# Fitting a minibinder to the UPF0102 protein DCM28_00135

The target is DCM28_00135, a UPF0102 protein from Phycisphaerales, or possibly one domain of it.

Target sequence: MIRKLWHRLFGNRKAPPGQRGEKIAADFLKAQGYRILERNLKTPQGELDIVALTADQKTVVFVEVKTSVEIHHYHLPEFRVDHRKQRQIVNLAAHWCRRAKLDDLTIRFDVIGVNLPPEIEPIVRHIPGAFDSHV

Its binding site combines strands and loops, which face helices 2 and 3 of a 65-residue minibinder.

Starting binder: EFERIIREVRRMPPRDRRKLRRLVRIFRKARRLLREARTPEDRAYGQQAYNAARRALLRAIRRLR

In silico complex, binder last:
Amino acid sequence: MIRKLWHRLFGNRKAPPGQRGEKIAADFLKAQGYRILERNLKTPQGELDIVALTADQKTVVFVEVKTSVEIHHYHLPEFRVDHRKQRQIVNLAAHWCRRAKLDDLTIRFDVIGVNLPPEIEPIVRHIPGAFDSHV
Amino acid sequence: EFERIIREVRRMPPRDRRKLRRLVRIFRKARRLLREARTPEDRAYGQQAYNAARRALLRAIRRLR
Repeated sequence: MIRKLWHRLFGNRKAPPGQRGEKIAADFLKAQGYRILERNLKTPQGELDIVALTADQKTVVFVEVKTSVEIHHYHLPEFRVDHRKQRQIVNLAAHWCRRAKLDDLTIRFDVIGVNLPPEIEPIVRHIPGAFDSHV
Repeated sequence: EFERIIREVRRMPPRDRRKLRRLVRIFRKARRLLREARTPEDRAYGQQAYNAARRALLRAIRRLR
């Protein structure tokens, strides 16, 4: 608990790291030609971090954003989405596409990792197709 | 280049070295990540981290001079 106070003190001076990470991920996708359709969408069944449309408009991409102030080793847990979360995201994606009348488009699930070490520019890692809907 | 920058920090006054301690630790970690990369994706991540940490450390050194 006391070691977490450090994060609260720095977060009070600017946007929390998670909010900064999501914005950075969204801006990264925009720079690659994606159109952002949703950000931080909350539903009774769960949350979706980013929903985006590819530049060719053929694919709806559901992006999970992983934000950390530390630079990590290439350990998979920091950039992986566990199976329960994958199933939640897949179910939310299907529902979202039906309501948006985009259920005829291809669906892709991505992870974007954002590292926000103090005094260092953000580091972004994009993992397209990090998991699929066929689990 | 890594060795040259680390030597420059080592020759600085103790007060300045203390101010740089976190950046040096991150710089060393980023170099290690880059050296240990086994895939093109991990190498790209390590390179990005190394370059970012390097730039931040060099800026901090300049401010203290």

The site comprises strand residues Asn115 and Ile123 to Arg125, plus loops spanning Glu70 to Tyr74 and Pro117 to Pro122. Throughout, residues numbered above 65 are the target's, and all others named are the binder's. Every structure and outcome here comes from computation, not measurement.

## Beside the Ile71 loop

Problem. Binder Lys29, on helix 2, hydrogen-bonds to the backbone of target Ile71. Is K29R predicted to improve on the starting design, the initial running best?

Solution. No, it is a predicted step backward. Arginine keeps both the positive charge and the hydrogen bond, so the contacts do not explain the loss.

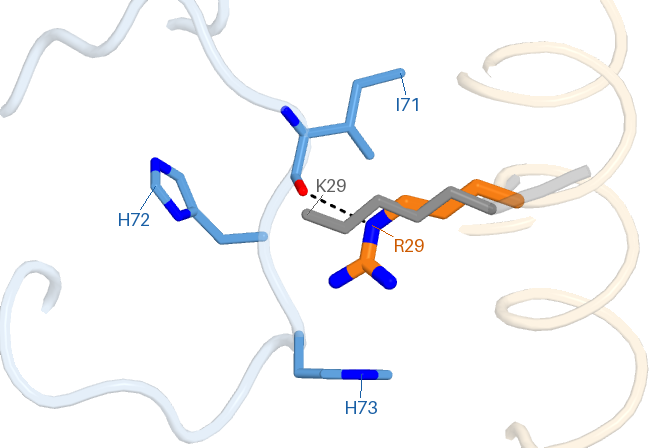
K29R near target Ile71, His72 and His73, with the old side chain gray, the new one orange and target residues blue. The close-ups each come from a single predicted structure, whose polar contacts are dashed; some don't hold up in repeat predictions, and the text doesn't count them.

## Around the Ile123 strand

Problem. Ala52, on helix 3, rests against target Glu121 and Ile123. What happens to binding in the A52K variant?

Solution. Predicted binding goes up, and A52K joins the running best. Lysine keeps the Glu121 contact, gives up Ile123 and hydrogen-bonds to the Pro122 backbone. Its reach and donor group probably account for the gain.

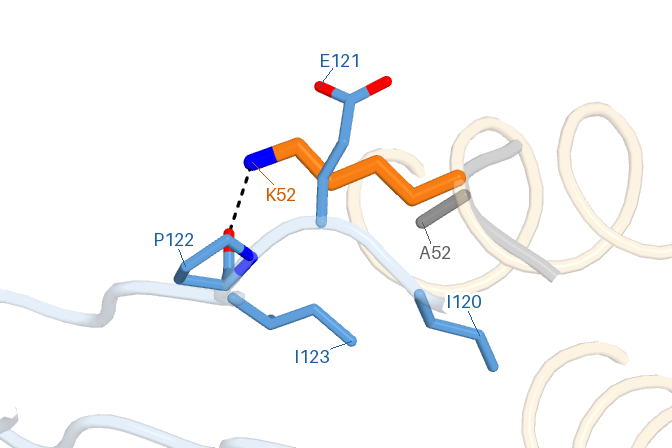
A52K beside target Glu121, Pro122 and Ile123.

Problem. Gln48, on helix 3, lies against target Ile123 and hydrogen-bonds to the Val124 backbone. Does Q48R impair binding?

Solution. Yes, predicted binding is severely impaired, and the binder cannot be placed reliably. Glutamine's neutral amide may match the strand backbone in a way that the longer, charged arginine cannot.

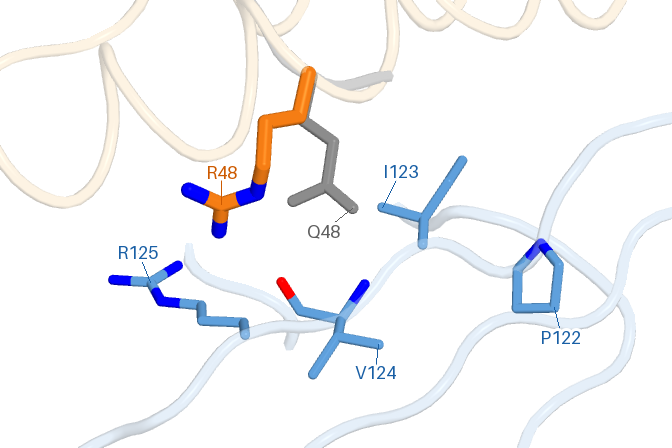
Q48R overlaid on the earlier pose, near target Ile123 and Val124.

Problem. Tyr45, on helix 3, hydrogen-bonds to target Asn115 and presses against Ile123 and Arg125. Would the Y45I variant lose grip?

Solution. Yes, its modelled grip loosens greatly. Isoleucine retains only the Arg125 contact, and binder Ala56 also loses Ile120. A short, branched side chain without a hydroxyl probably cannot span this surface.

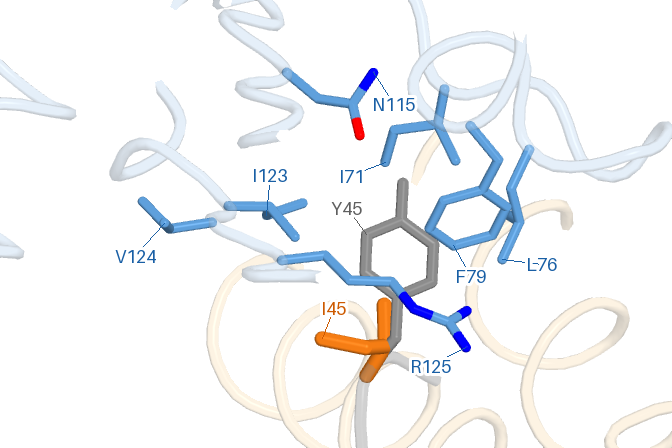
Y45I among target Asn115, Ile123 and Arg125.

Problem. On helix 2, Leu23 touches target Ile120, while Lys29 touches Ile71 and bonds to its backbone. Gln48 engages Ile123 and Val124. Evaluate L23S, K29R and Q48K together against the running best.

Solution. The variant is predicted to underperform badly, with no dependable binding arrangement. Losing leucine's nonpolar bulk and glutamine's amide may both hurt, and K29R already scores worse alone, but the blame cannot be apportioned.

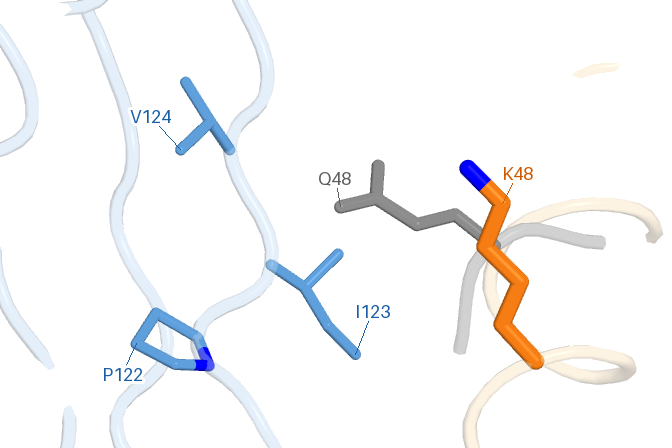
Q48K beside target Pro122, Ile123 and Val124.

Problem. Ala49, on helix 3, sets its methyl group against target Ile123. Is A49K predicted to be an improvement?

Solution. No, the prediction is a large step backward, and the binder's position becomes uncertain. A long, charged side chain probably finds no room against this hydrophobic residue. The same substitution helps at position 52, so the surroundings matter.

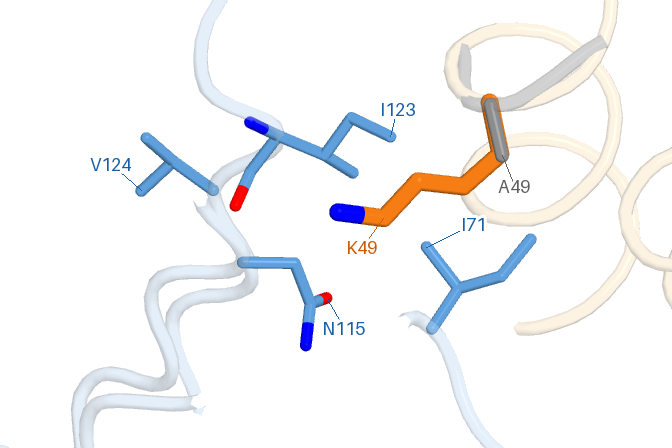
A49K overlaid on the earlier pose, near target Ile71, Asn115 and Ile123.

Problem. Asn51, on helix 3, makes no lasting contact with the target. What happens to binding with N51D?

Solution. Computed binding goes up, and the change is carried forward. Aspartate makes no lasting contact either, so the contacts offer no explanation. Its negative charge might steady the helix by attracting binder Arg55, one turn away.

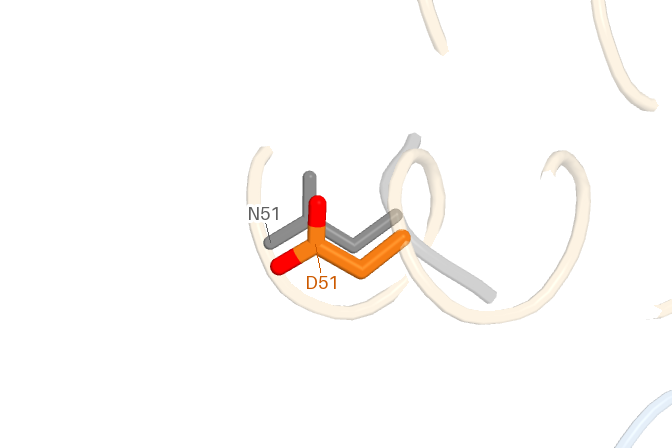
N51D, with no target residue near enough to draw.

## Across the target's loops

Problem. Leu33, on helix 2, nestles against target Ile71, His72 and His73, and its backbone hydrogen-bonds to Tyr74. Does L33G impair binding?

Solution. Yes, predicted binding is impaired. Glycine merely grazes His73. Removing the side chain probably costs packing against the loop, and glycine's flexibility may also weaken the helix.

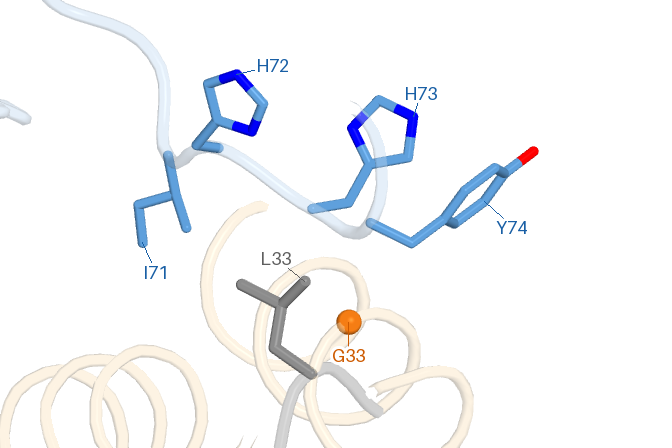
L33G beside target Ile71 through Tyr74.

Problem. Arg63, near the end of helix 3, only brushes target Glu119. Would the R63V variant lose grip?

Solution. Yes, its grip is expected to loosen. Valine has no consistent target contact. Opposite charges attract without close packing, so arginine may contribute more than its light touch suggests.

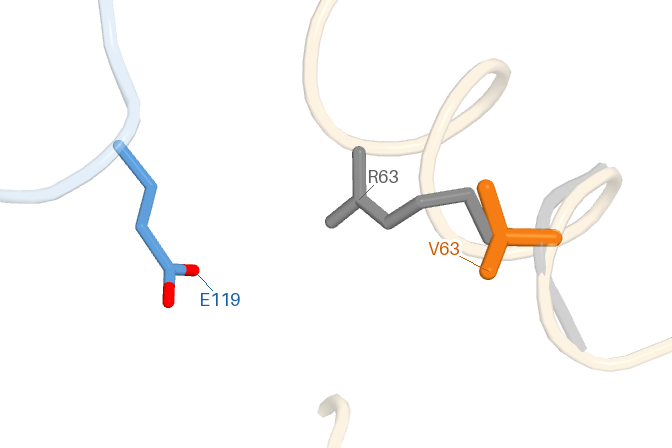
R63V near target Glu119.

Problem. Ile26, on helix 2, leans on target Ile120. Evaluate I26L against the running best.

Solution. It is predicted to underperform. Leucine still meets Ile120, leaving the loss unexplained by contacts. The two side chains are equal in size, so their different branching may matter.

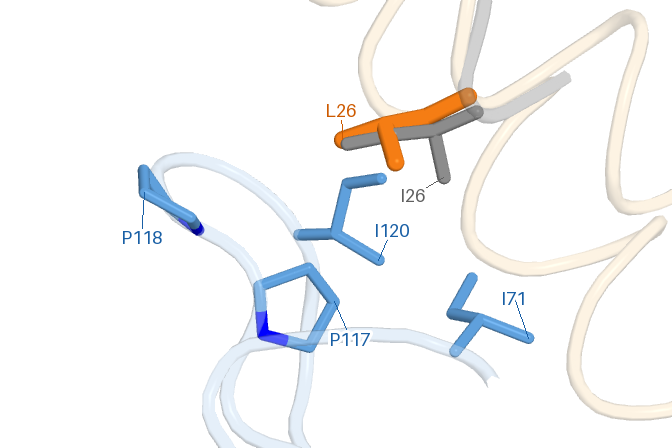
I26L among target Ile71, Pro117 and Ile120.

Problem. Ile26 contacts target Ile120, Leu33 engages Ile71 through Tyr74, and Glu41, on helix 3, skims Arg125. Is the combination of I26H, L33I and E41G predicted to be an improvement?

Solution. Yes, it is a predicted improvement, and all three changes enter the running best. His26 reaches Ile71 and Pro117 as well as Ile120, Ile33 keeps only His73, and Gly41 still skims Arg125. Binder Leu23 gains Glu119. The histidine ring may help by bridging both loops, but no variant isolates its effect.

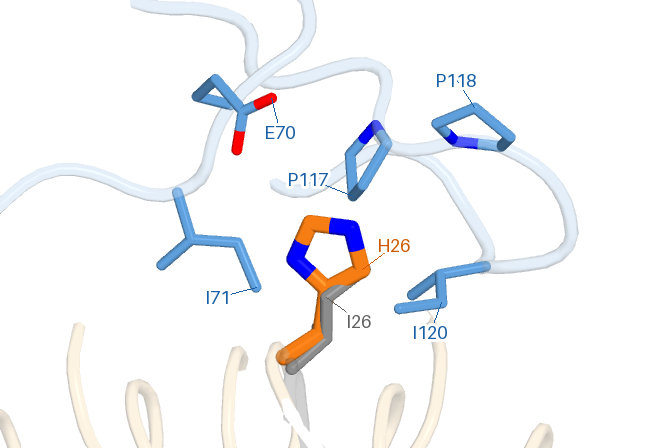
I26H among target Ile71, Pro117 and Ile120.

Problem. Lys52 lies along target Glu121 and hydrogen-bonds to the Pro122 backbone. What happens to binding with K52S?

Solution. Predicted binding falls sharply. Serine only brushes Ile120, Glu121 and Ile123, and binder Leu23 loses Glu119. Serine can donate a hydrogen bond but is probably too short to make this one, consistent with lysine's advantage over alanine.

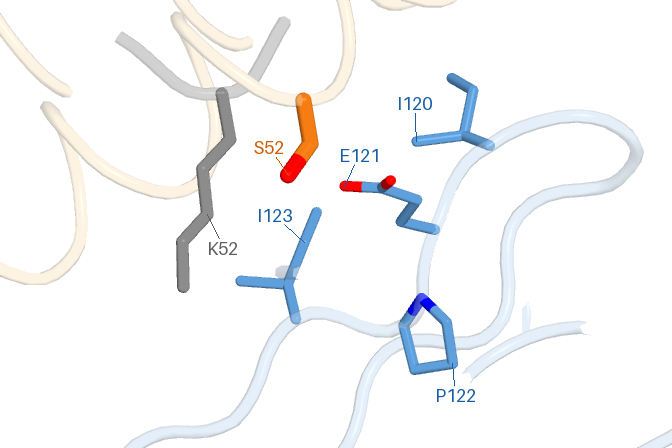
K52S beside target Ile120 through Ile123.

Problem. Leu23, on helix 2, sits against target Glu119 and Ile120. Does L23F impair binding?

Solution. Yes, modelled binding suffers greatly. Phenylalanine keeps Glu119 but loses Ile120, while binder His26 parts from Pro117 and Ala49 from Ile123. Losses on both helices suggest that the bulky ring shifts how the whole binder sits.

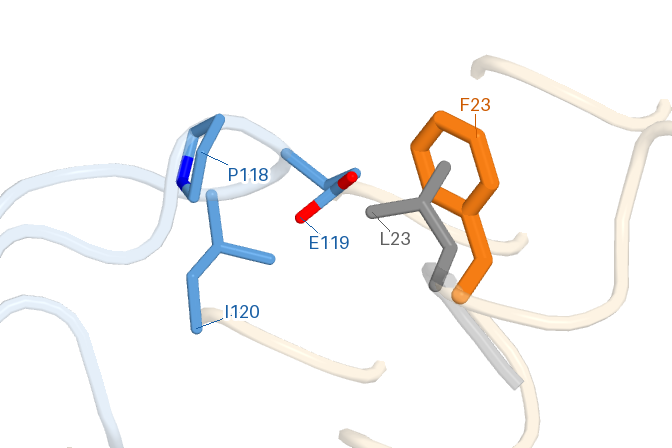
L23F beside target Pro118, Glu119 and Ile120.

## The centre and rim of the site

Problem. Tyr45 now hydrogen-bonds to target Asn115 and the His72 backbone, and lies against Tyr74, Ile123 and Arg125. Would the Y45S variant lose grip?

Solution. Yes, its predicted grip loosens drastically, and no trustworthy placement emerges. Serine offers a hydroxyl without bulk, and isoleucine bulk without a hydroxyl. Both fare badly, suggesting that the site needs tyrosine's combination of ring and far-reaching polar tip.

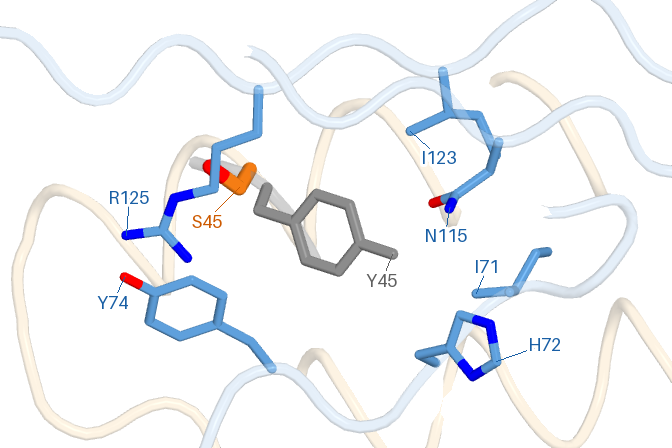
Y45S overlaid on the earlier pose, near target His72, Tyr74, Asn115 and Ile123.

Problem. Arg22, on helix 2, rests on target Pro118. Evaluate R22F against the running best.

Solution. It is expected to underperform. Phenylalanine finds no stable contact, and a new salt bridge between binder Lys29 and target Glu70 does not compensate. Arginine's flexible chain may reach the proline where a rigid ring cannot.

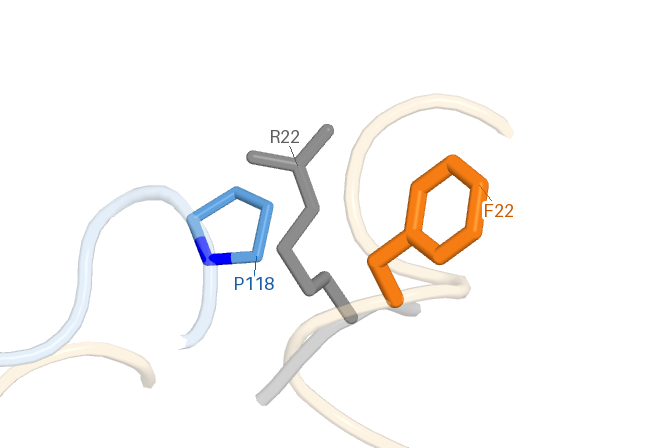
R22F near target Pro118.

Problem. Leu23 meets target Glu119 and Ile120, His26 spans Ile71, Pro117 and Ile120, and Ile33 touches His73. Are L23W, H26Y and I33N together predicted to improve on the running best?

Solution. No, they are a major predicted setback, leaving the binding geometry unresolved. Larger rings may crowd the Ile120 loop, echoing L23F, and polar asparagine may pack poorly, but the effects cannot be separated.

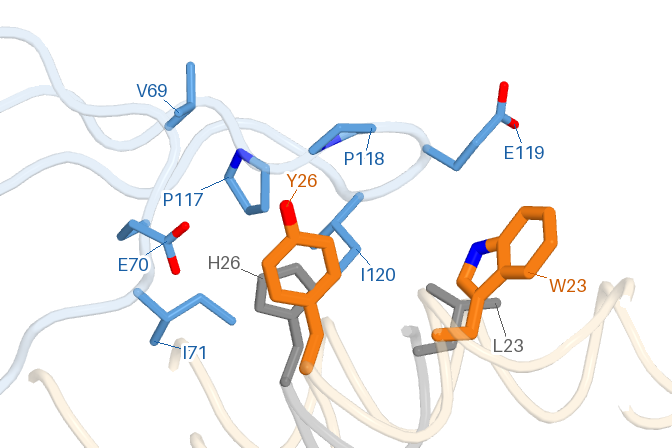
H26Y and L23W near target Ile71, Pro117, Glu119 and Ile120.

Problem. Gly41, early in helix 3, has only a glancing contact with target Arg125. What happens to binding with G41W?

Solution. Predicted binding goes down, although the salt bridge from Lys29 to Glu70 appears again. Tryptophan can stack against arginine, but here it makes no sustained target contact, perhaps because it points the wrong way. The contacts do not fully explain the drop.

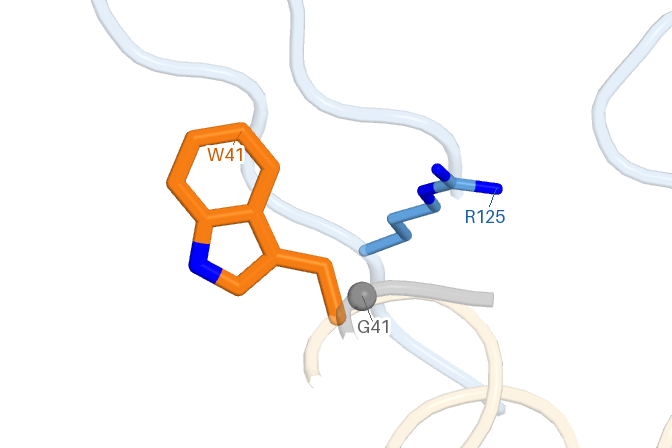
G41W near target Arg125.

Problem. Gln48 still touches target Ile123 and bonds to the Val124 backbone. Does Q48Y impair binding?

Solution. Yes, computed binding is heavily impaired, with no reliable model of the complex. Neutral tyrosine fails as charged arginine does, which suggests that glutamine's length and amide geometry matter, beyond its lack of charge.

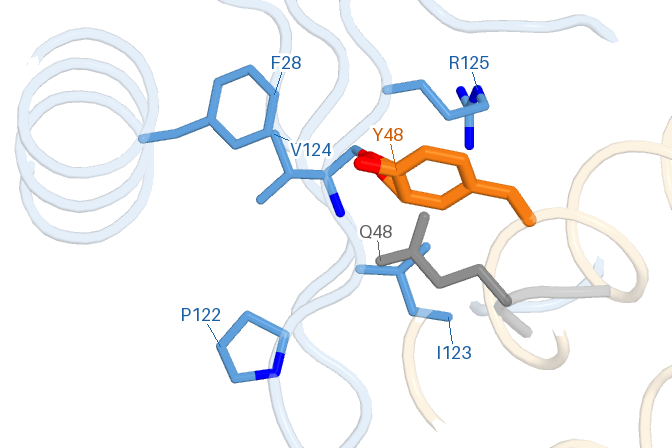
Q48Y beside target Ile123, Val124 and Arg125.

## The whole interface

The overall best design carries I26H, L33I, E41G, N51D and A52K. It is predicted to bind far better than the start, with a confidently modelled interface.

Final binder: EFERIIREVRRMPPRDRRKLRRLVRHFRKARRILREARTPGDRAYGQQAYDKARRALLRAIRRLR

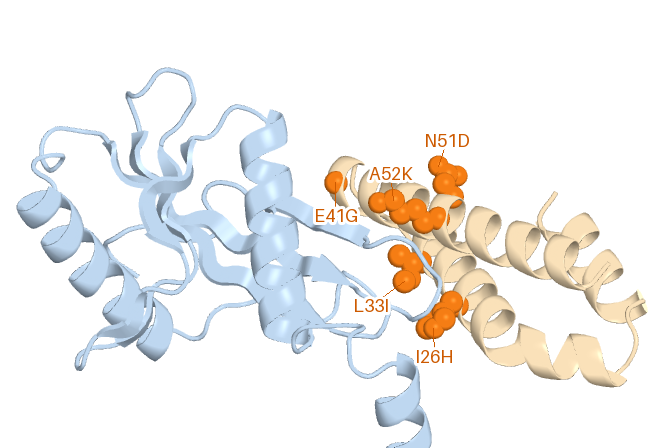
The final complex, with the target pale blue, the binder pale orange and side chains that differ from the start as orange spheres.

On helix 3, the predictions favor Tyr45 to link the target's strands to its His72 loop, the Gln48 amide for the Val124 backbone, small Ala49 against Ile123, and long Lys52 reaching the Pro122 backbone. Ala56 adds packing against Ile120. Modelled salt bridges flank this core, joining Asp42 to Arg125, Arg55 to Glu121 and Arg63 to Glu119, though of these binder residues only Arg63 is varied. Asp51 is favored despite lacking a steady contact.

On helix 2, they favor Arg22 against Pro118, Leu23 against Ile120 and Lys29 at the Ile71 backbone. His26 between the loops and Ile33 against His73 are supported as a set with Gly41.

The predictions argue against replacing Tyr45 or Gln48, putting a long charged residue at 49, shortening Lys52, removing the side chain at 33, or adding large aromatic rings at 22, 23 or 41. Overall, they favor closely fitted packing around target Ile71, Ile120 and Ile123, supported by polar side chains of the right length to reach the target's backbone.